# Fitting a minibinder to an archaeal DUF1893 protein

The surface this binder covers combines a helix near the target's N-terminus, neighbouring strands and a few loop residues. The target is a DUF1893 domain-containing protein from a Candidatus Bathyarchaeota archaeon, and the binder is a 71-residue helical miniprotein.

Target sequence: MDDPQIAAYELKSRDVNLLIVKNGSVLYQSSDPGIAGFLRAIDECGPDLYSSTVADKIVGRAVAMLCLYCKIRYVYAVSMTEGAHKLLTEMNVPHISETYIQKLMNRQGTDLCPFERAIKGINDPEEAYKILKKFSTEIKMKASNPFQIEPSRLG

Starting binder: QSEAFYSMVANLLKRMQRRDPEKFKEVAKKFGLSEKEAKNGDFEKIVKKLSDDRILELFMELFQYAMENNQ

Predicted starting complex, target first:
Amino acid sequence: MDDPQIAAYELKSRDVNLLIVKNGSVLYQSSDPGIAGFLRAIDECGPDLYSSTVADKIVGRAVAMLCLYCKIRYVYAVSMTEGAHKLLTEMNVPHISETYIQKLMNRQGTDLCPFERAIKGINDPEEAYKILKKFSTEIKMKASNPFQIEPSRLG
Amino acid sequence: QSEAFYSMVANLLKRMQRRDPEKFKEVAKKFGLSEKEAKNGDFEKIVKKLSDDRILELFMELFQYAMENNQ
Repeated sequence: MDDPQIAAYELKSRDVNLLIVKNGSVLYQSSDPGIAGFLRAIDECGPDLYSSTVADKIVGRAVAMLCLYCKIRYVYAVSMTEGAHKLLTEMNVPHISETYIQKLMNRQGTDLCPFERAIKGINDPEEAYKILKKFSTEIKMKASNPFQIEPSRLG
Repeated sequence: QSEAFYSMVANLLKRMQRRDPEKFKEVAKKFGLSEKEAKNGDFEKIVKKLSDDRILELFMELFQYAMENNQ
């Protein structure tokens, strides 16, 4: 099996959300929700992500931008948005998805997923990465300190 | 083999039938796949009837074809 075949196979057999392969071996895996796993892979693997293969259960424009930022060679998806497909095609990144969906929605189904919305209209992968990393950090801060805004009133 | 792997192989097989029916017929003959079950949409049944070694061979052929024809 080549790297894209390994990545697709191992994503399914390990039942993880994200799996990255390089030189015939699994470099990274994560079941973190959203893009958190990919952002951590960038932090932990750094330049080792260059020319690797990404397999991911859900690839929207946010994940596609991270793939472009890291110069990922191949992308496999279980589900891919039309926006991600268009972007990867325009940038000549080889990819396969099992299914295509129009958009990623928030949990309530009323708007785009917050990460998709945060980079709406952004076309530069480096800019997209900075926005996504900052937004992910802000969400983590709110989750760890829900009362940070008014600590003196909560007692 | 996991249920998620069977579903992936079934989806790749369905993709081939939709995009290239002549290639699908060639692969179906090679692996002894039921064209009747394929017409009924029973792709997971088709895949689950194969031995583990044959499913892996089918996966590799379907995946390689999809990668070559995605560009």

Nobody has measured binding here: all structures and outcomes are computed. Each variant is built on and compared with the reference, the best design so far. Mutations are always in the binder.

## Helix 4 and the edge of helix 5

Q: Ile46, in helix 4, has no lasting contact with the target. Is Ile46Val favourable for binding?

A: It is predicted to be neutral, so the reference stands. Valine makes no steady contact either, which probably explains the indifference.

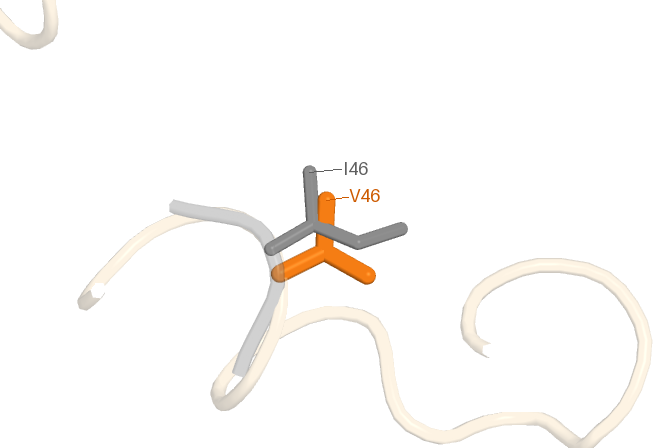
Ile46Val, with the old side chain gray and the new one orange; target residues, blue in these close-ups, are too distant to appear. In every panel, a dashed line is a polar contact in that particular model; the text counts only contacts that most of the models share.

Q: Leu56, in helix 5, only grazes the target's Met1 and Tyr9. What happens to affinity with Leu56Gln?

A: Predicted affinity holds steady, and leucine stays. Glutamine brushes the same pair, suggesting that this edge tolerates a polar group.

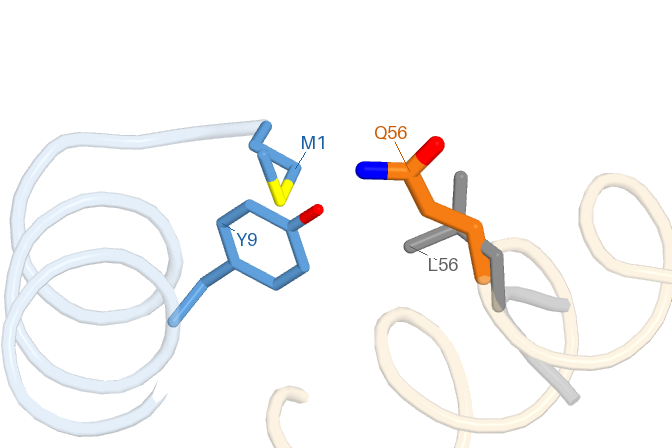
Leu56Gln beside target Met1 and Tyr9.

## Helix 5 and the binder's ends

Q: Met67, late in helix 5, rests against the target's Pro4, Tyr74 and Ile96. Is Met67Arg an improvement?

A: Yes, the prediction improves, making this the new reference. Arginine still packs on Pro4 and Tyr74 and forms a salt bridge with target Asp2. Elsewhere, binder Ser2 gains a hydrogen bond to the backbone of target Lys12. The charge pairing plausibly outweighs the packing that positions 66 and 67 both lose on target Ile96.

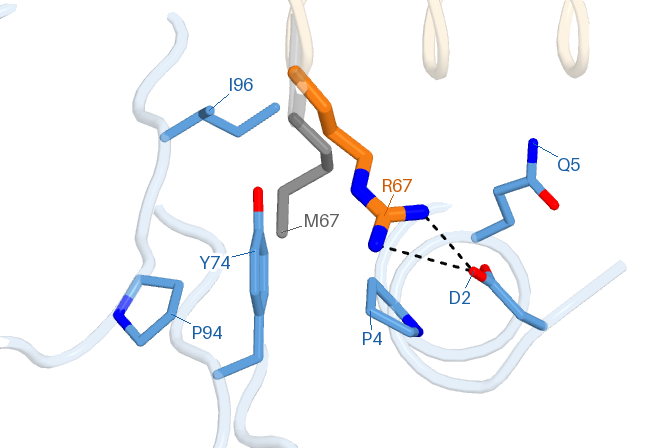
Met67Arg among target Asp2, Pro4, Gln5, Tyr74, Pro94 and Ile96.

Q: Gln64, in helix 5, just reaches the target's Gln5. Does Gln64His help or hurt?

A: It hurts predicted binding and is dropped. Histidine is equally marginal against Gln5, and binder Ala66 regains target Ile96, so the contacts do not explain the decline.

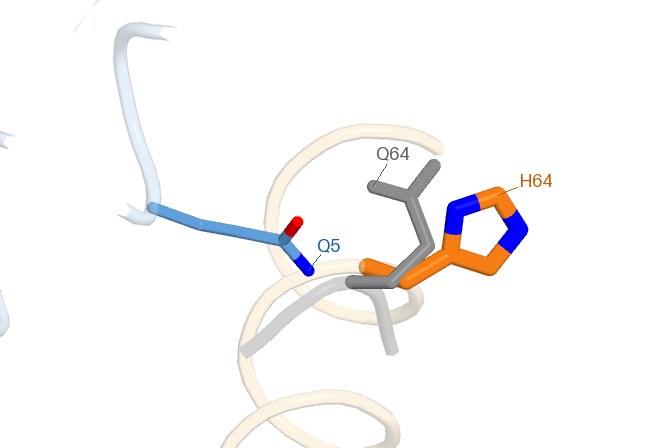
Gln64His next to target Gln5.

Q: At the binder's N-terminus, Gln1 hydrogen-bonds to target Tyr9, while Arg67 engages target Asp2, Pro4 and Tyr74. Is combining Gln1Phe and Arg67Lys favourable?

A: No, the pair is predicted to be unfavourable, and neither is kept. Phenylalanine trades the hydrogen bond for packing on Tyr9, and lysine retains arginine's partners, salt bridge included. The lost hydrogen bond or the smaller charged group could be responsible; this variant cannot separate them.

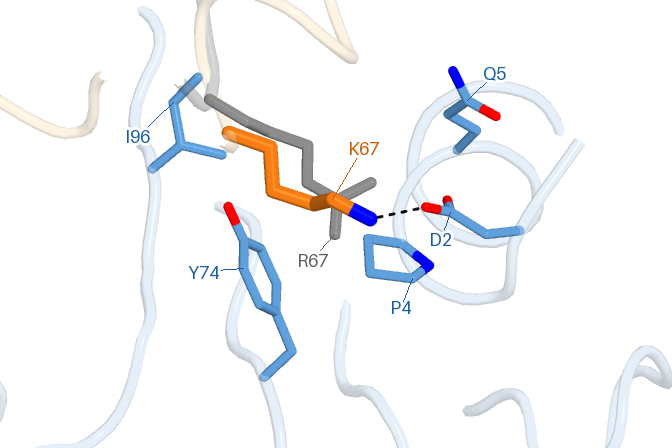
Arg67Lys with target Asp2, Pro4, Gln5, Tyr74 and Ile96.

Q: Asn70, in the binder's tail, hydrogen-bonds to the backbone of target His95 and lies against target Ile96. What does Asn70Gln do to affinity?

A: Computed affinity is about the same, so asparagine remains. Glutamine keeps both interactions, perhaps because the tail can accommodate an extra methylene.

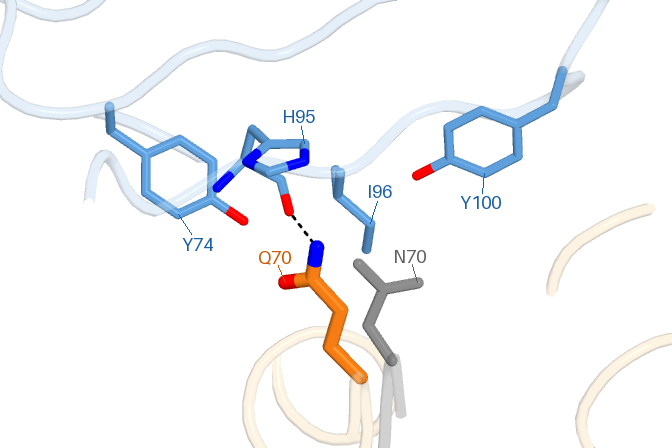
Asn70Gln near target Tyr74, His95, Ile96 and Tyr100.

Q: Met60, in helix 5, packs on target Met1 and has a backbone hydrogen bond with target Gln5. Does Met60Trp improve on the reference?

A: No, it is a large predicted step backward and is discarded. Tryptophan packs on both residues, but the hydrogen bond disappears. Binder Arg67 also leaves target Pro4, while Ala66 picks up target Ile96. The rigid indole may be too bulky to let the helix sit as before.

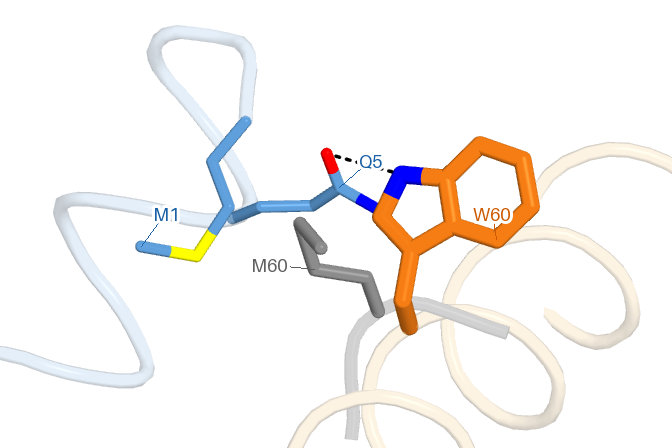
Met60Trp against target Met1 and Gln5.

## Helix 1 and the rim of the interface

Q: Ala4, in helix 1, sits against the target's Lys12. Does Ala4Gly help or hurt?

A: It helps in the prediction, and the reference now carries Gly4. Glycine hardly reaches Lys12 and usually destabilises helices, so the contacts offer no clear reason. Removing the methyl might ease a tight approach.

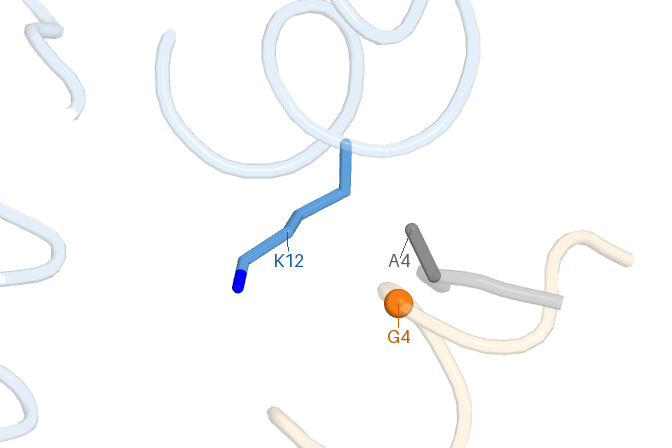
Ala4Gly beside target Lys12.

Q: In this reference, Leu56 packs on target Tyr9. Would Leu56Met be a favourable change?

A: The modelled effect is neutral, and leucine stays. Methionine makes the same contact. With glutamine also tolerated earlier, this position seems undemanding.

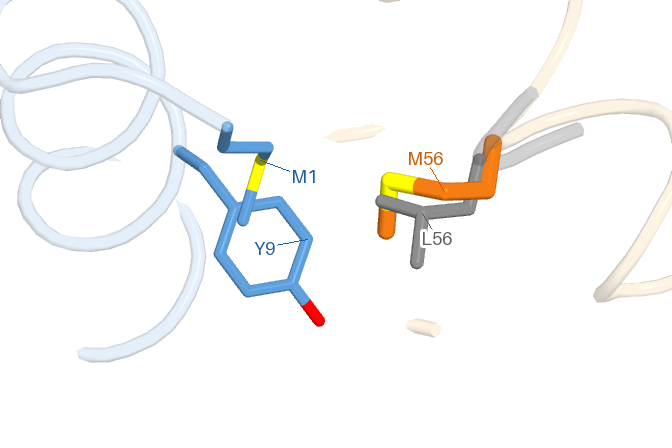
Leu56Met near target Met1 and Tyr9.

Q: The tail's Asn70 now lacks any steady target contact. How does affinity respond to Asn70Gln in this setting?

A: Again, expected affinity holds level and the mutation is left out. Glutamine skims the target's His95, Ile96 and Tyr100, apparently too lightly to matter.

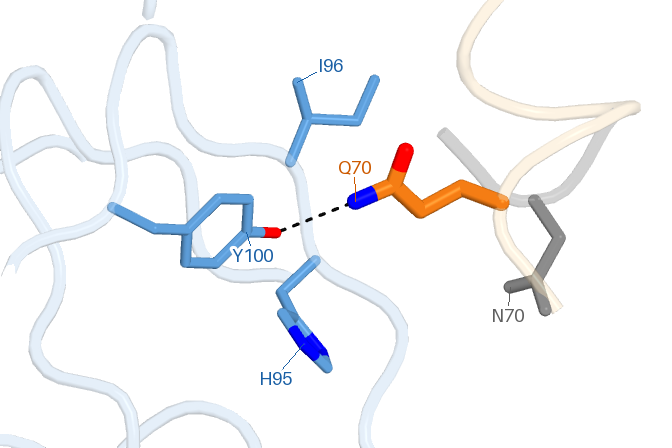
Asn70Gln alongside target His95, Ile96 and Tyr100.

Q: Arg15, in helix 1, hydrogen-bonds to the backbone of target Ser97. Is Arg15Asn an improvement?

A: Yes, it is predicted to bind better and becomes the reference. Asparagine bonds to the backbone of target Glu98 instead, and binder Ala66 settles onto target Ile96. A short amide may make such a bond while giving up less flexibility than arginine.

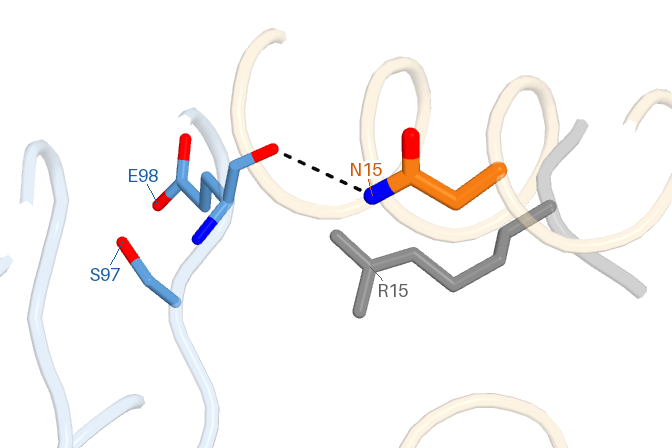
Arg15Asn with target Ser97 and Glu98.

Q: Met60 still packs on target Met1, with its backbone hydrogen bond to target Gln5. Does Met60Lys help or hurt?

A: Neither, by the prediction, so methionine is retained. Lysine preserves both interactions. Given the tryptophan result, a slender, flexible chain seems to matter more here than charge.

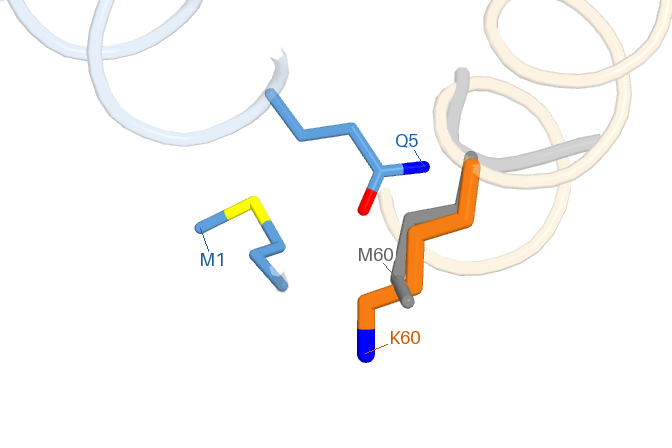
Met60Lys against target Met1 and Gln5.

Q: Ser7, in helix 1, makes only glancing contact with target Glu98. Is Ser7Thr favourable?

A: It is computed to be neutral and is not adopted. Threonine is just as peripheral to Glu98, so its added methyl probably has little to grip.

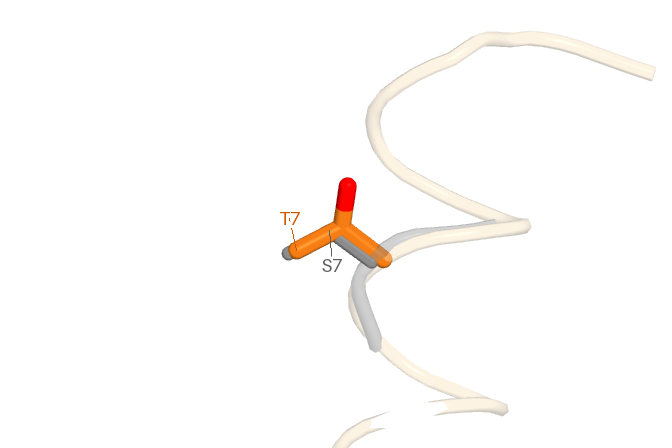
Ser7Thr, with no target residue near enough to be drawn.

## The middle of helix 5

Q: Phe59 lies across the target's Met1, Gln5 and Tyr9. What happens to affinity with Phe59Val?

A: Predicted affinity falls sharply, and the variant is set aside. Valine holds only Gln5, and the binder shifts. Its Gln1 and Ser2 lose their hydrogen bonds, and Met60 leaves target Met1. In the new pose, binder Leu12 meets target Ile96 and Glu98, and binder Arg19 forms a salt bridge with target Glu82. These evidently do not compensate, suggesting that the broad ring anchors the original arrangement.

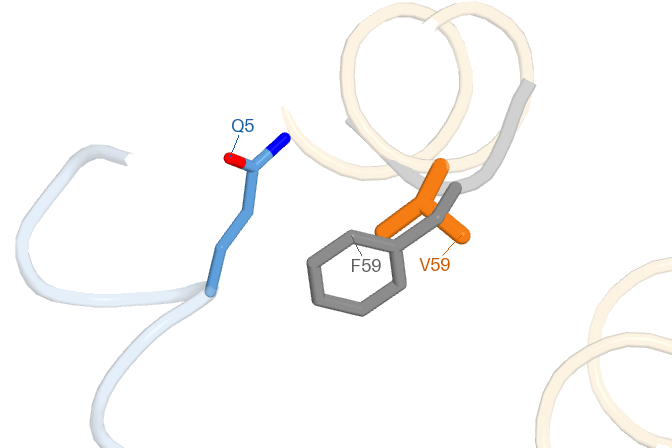
Phe59Val near target Gln5, with the old binder laid onto the new pose.

Q: Phe59 has those same three partners, and Arg67 pairs with target Asp2 while packing on target Tyr74. Are Phe59Leu and Arg67Gln together an improvement?

A: No, predicted binding is far worse, so both are dropped. The binder moves again: leucine scarcely reaches target Gln5, and glutamine lies on target Pro94 with no salt bridge. Binder Gln1, Ser2 and Asn15 lose hydrogen bonds, while Leu12 finds target Ile96 and Glu98, and Asn15 finds target Tyr100. The resemblance to Phe59Val points toward the missing ring, although the lost charge may also contribute.

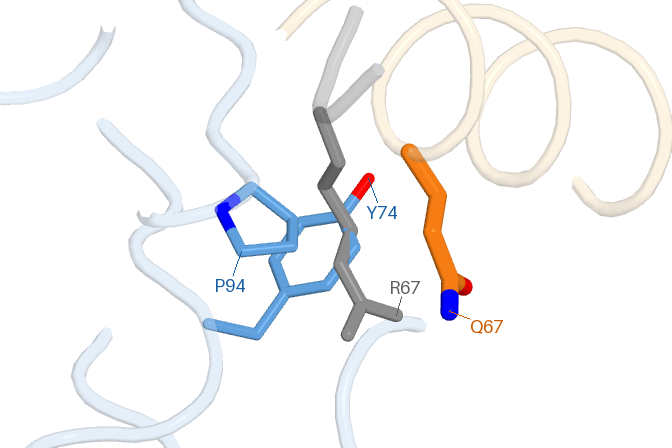
Arg67Gln near target Tyr74 and Pro94, with the old binder laid onto the new pose.

Q: Ile55 has no stable target contact, and Gln64 only brushes target Gln5. Does combining Ile55Ala and Gln64Asn help or hurt?

A: The pair helps predicted binding, and both enter the reference. Ala55 still makes no steady contact, while Asn64 hydrogen-bonds to Gln5. Binder Gln71 gains a backbone hydrogen bond with target Tyr100, and binder Ser2 loses its bond to target Lys12. The shorter amide may be better placed than glutamine or histidine, but neither mutation is tested alone.

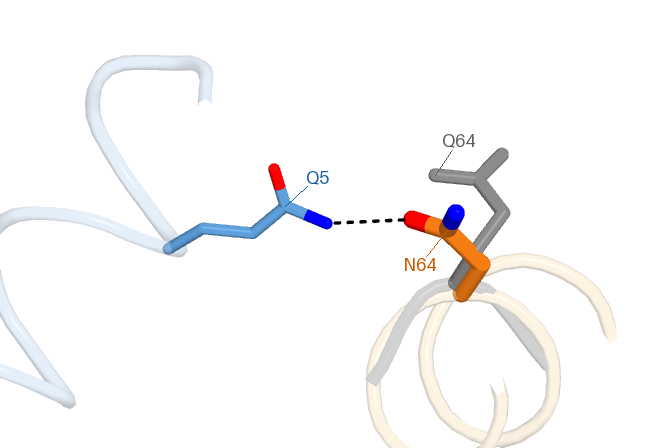
Gln64Asn beside target Gln5.

## The whole interface

The best design overall carries Ala4Gly, Arg15Asn, Ile55Ala, Gln64Asn and Met67Arg. It is predicted to bind far better than the starting design, with a confidently modelled interface.

Final binder: QSEGFYSMVANLLKNMQRRDPEKFKEVAKKFGLSEKEAKNGDFEKIVKKLSDDRALELFMELFNYARENNQ

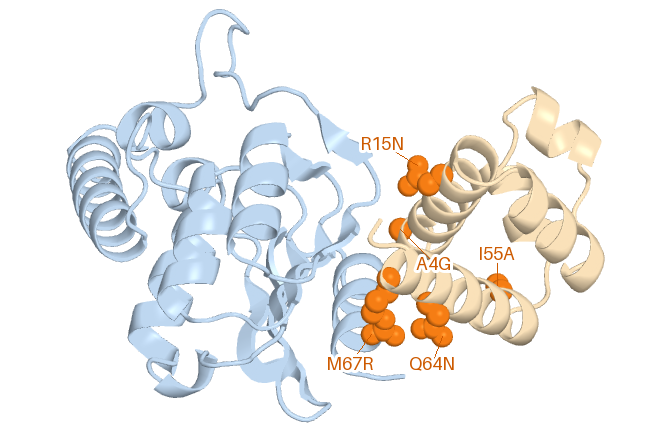
The final complex, with the target pale blue, the binder pale orange and side chains that differ from the start as orange spheres.

## What this target wants

The predictions favour a hydrophobic centre, with binder Phe59 spanning target Met1, Gln5 and Tyr9. Three other binder residues fill out the centre, though none is varied here: Phe5 on target Tyr9; Met8 on target Ala8, Lys12, Tyr76 and Glu98; and Phe63 on target Pro4, Gln5, Ala8, Tyr76 and Ile96.

Around that centre, they favour polar groups of suitable reach: binder Arg67 for target Asp2, Asn15 for the backbone of target Glu98, and, tentatively, Asn64 and Gln1 for target Gln5 and Tyr9. Binder position 60 suits a slim, flexible chain, and position 4 prefers glycine to alanine. Positions 7, 46, 56 and 70 tolerate the substitutions tried without gaining from them.

The changes to avoid, on these predictions, are a smaller aliphatic side chain at binder position 59, a bulky ring at 60 and histidine at 64.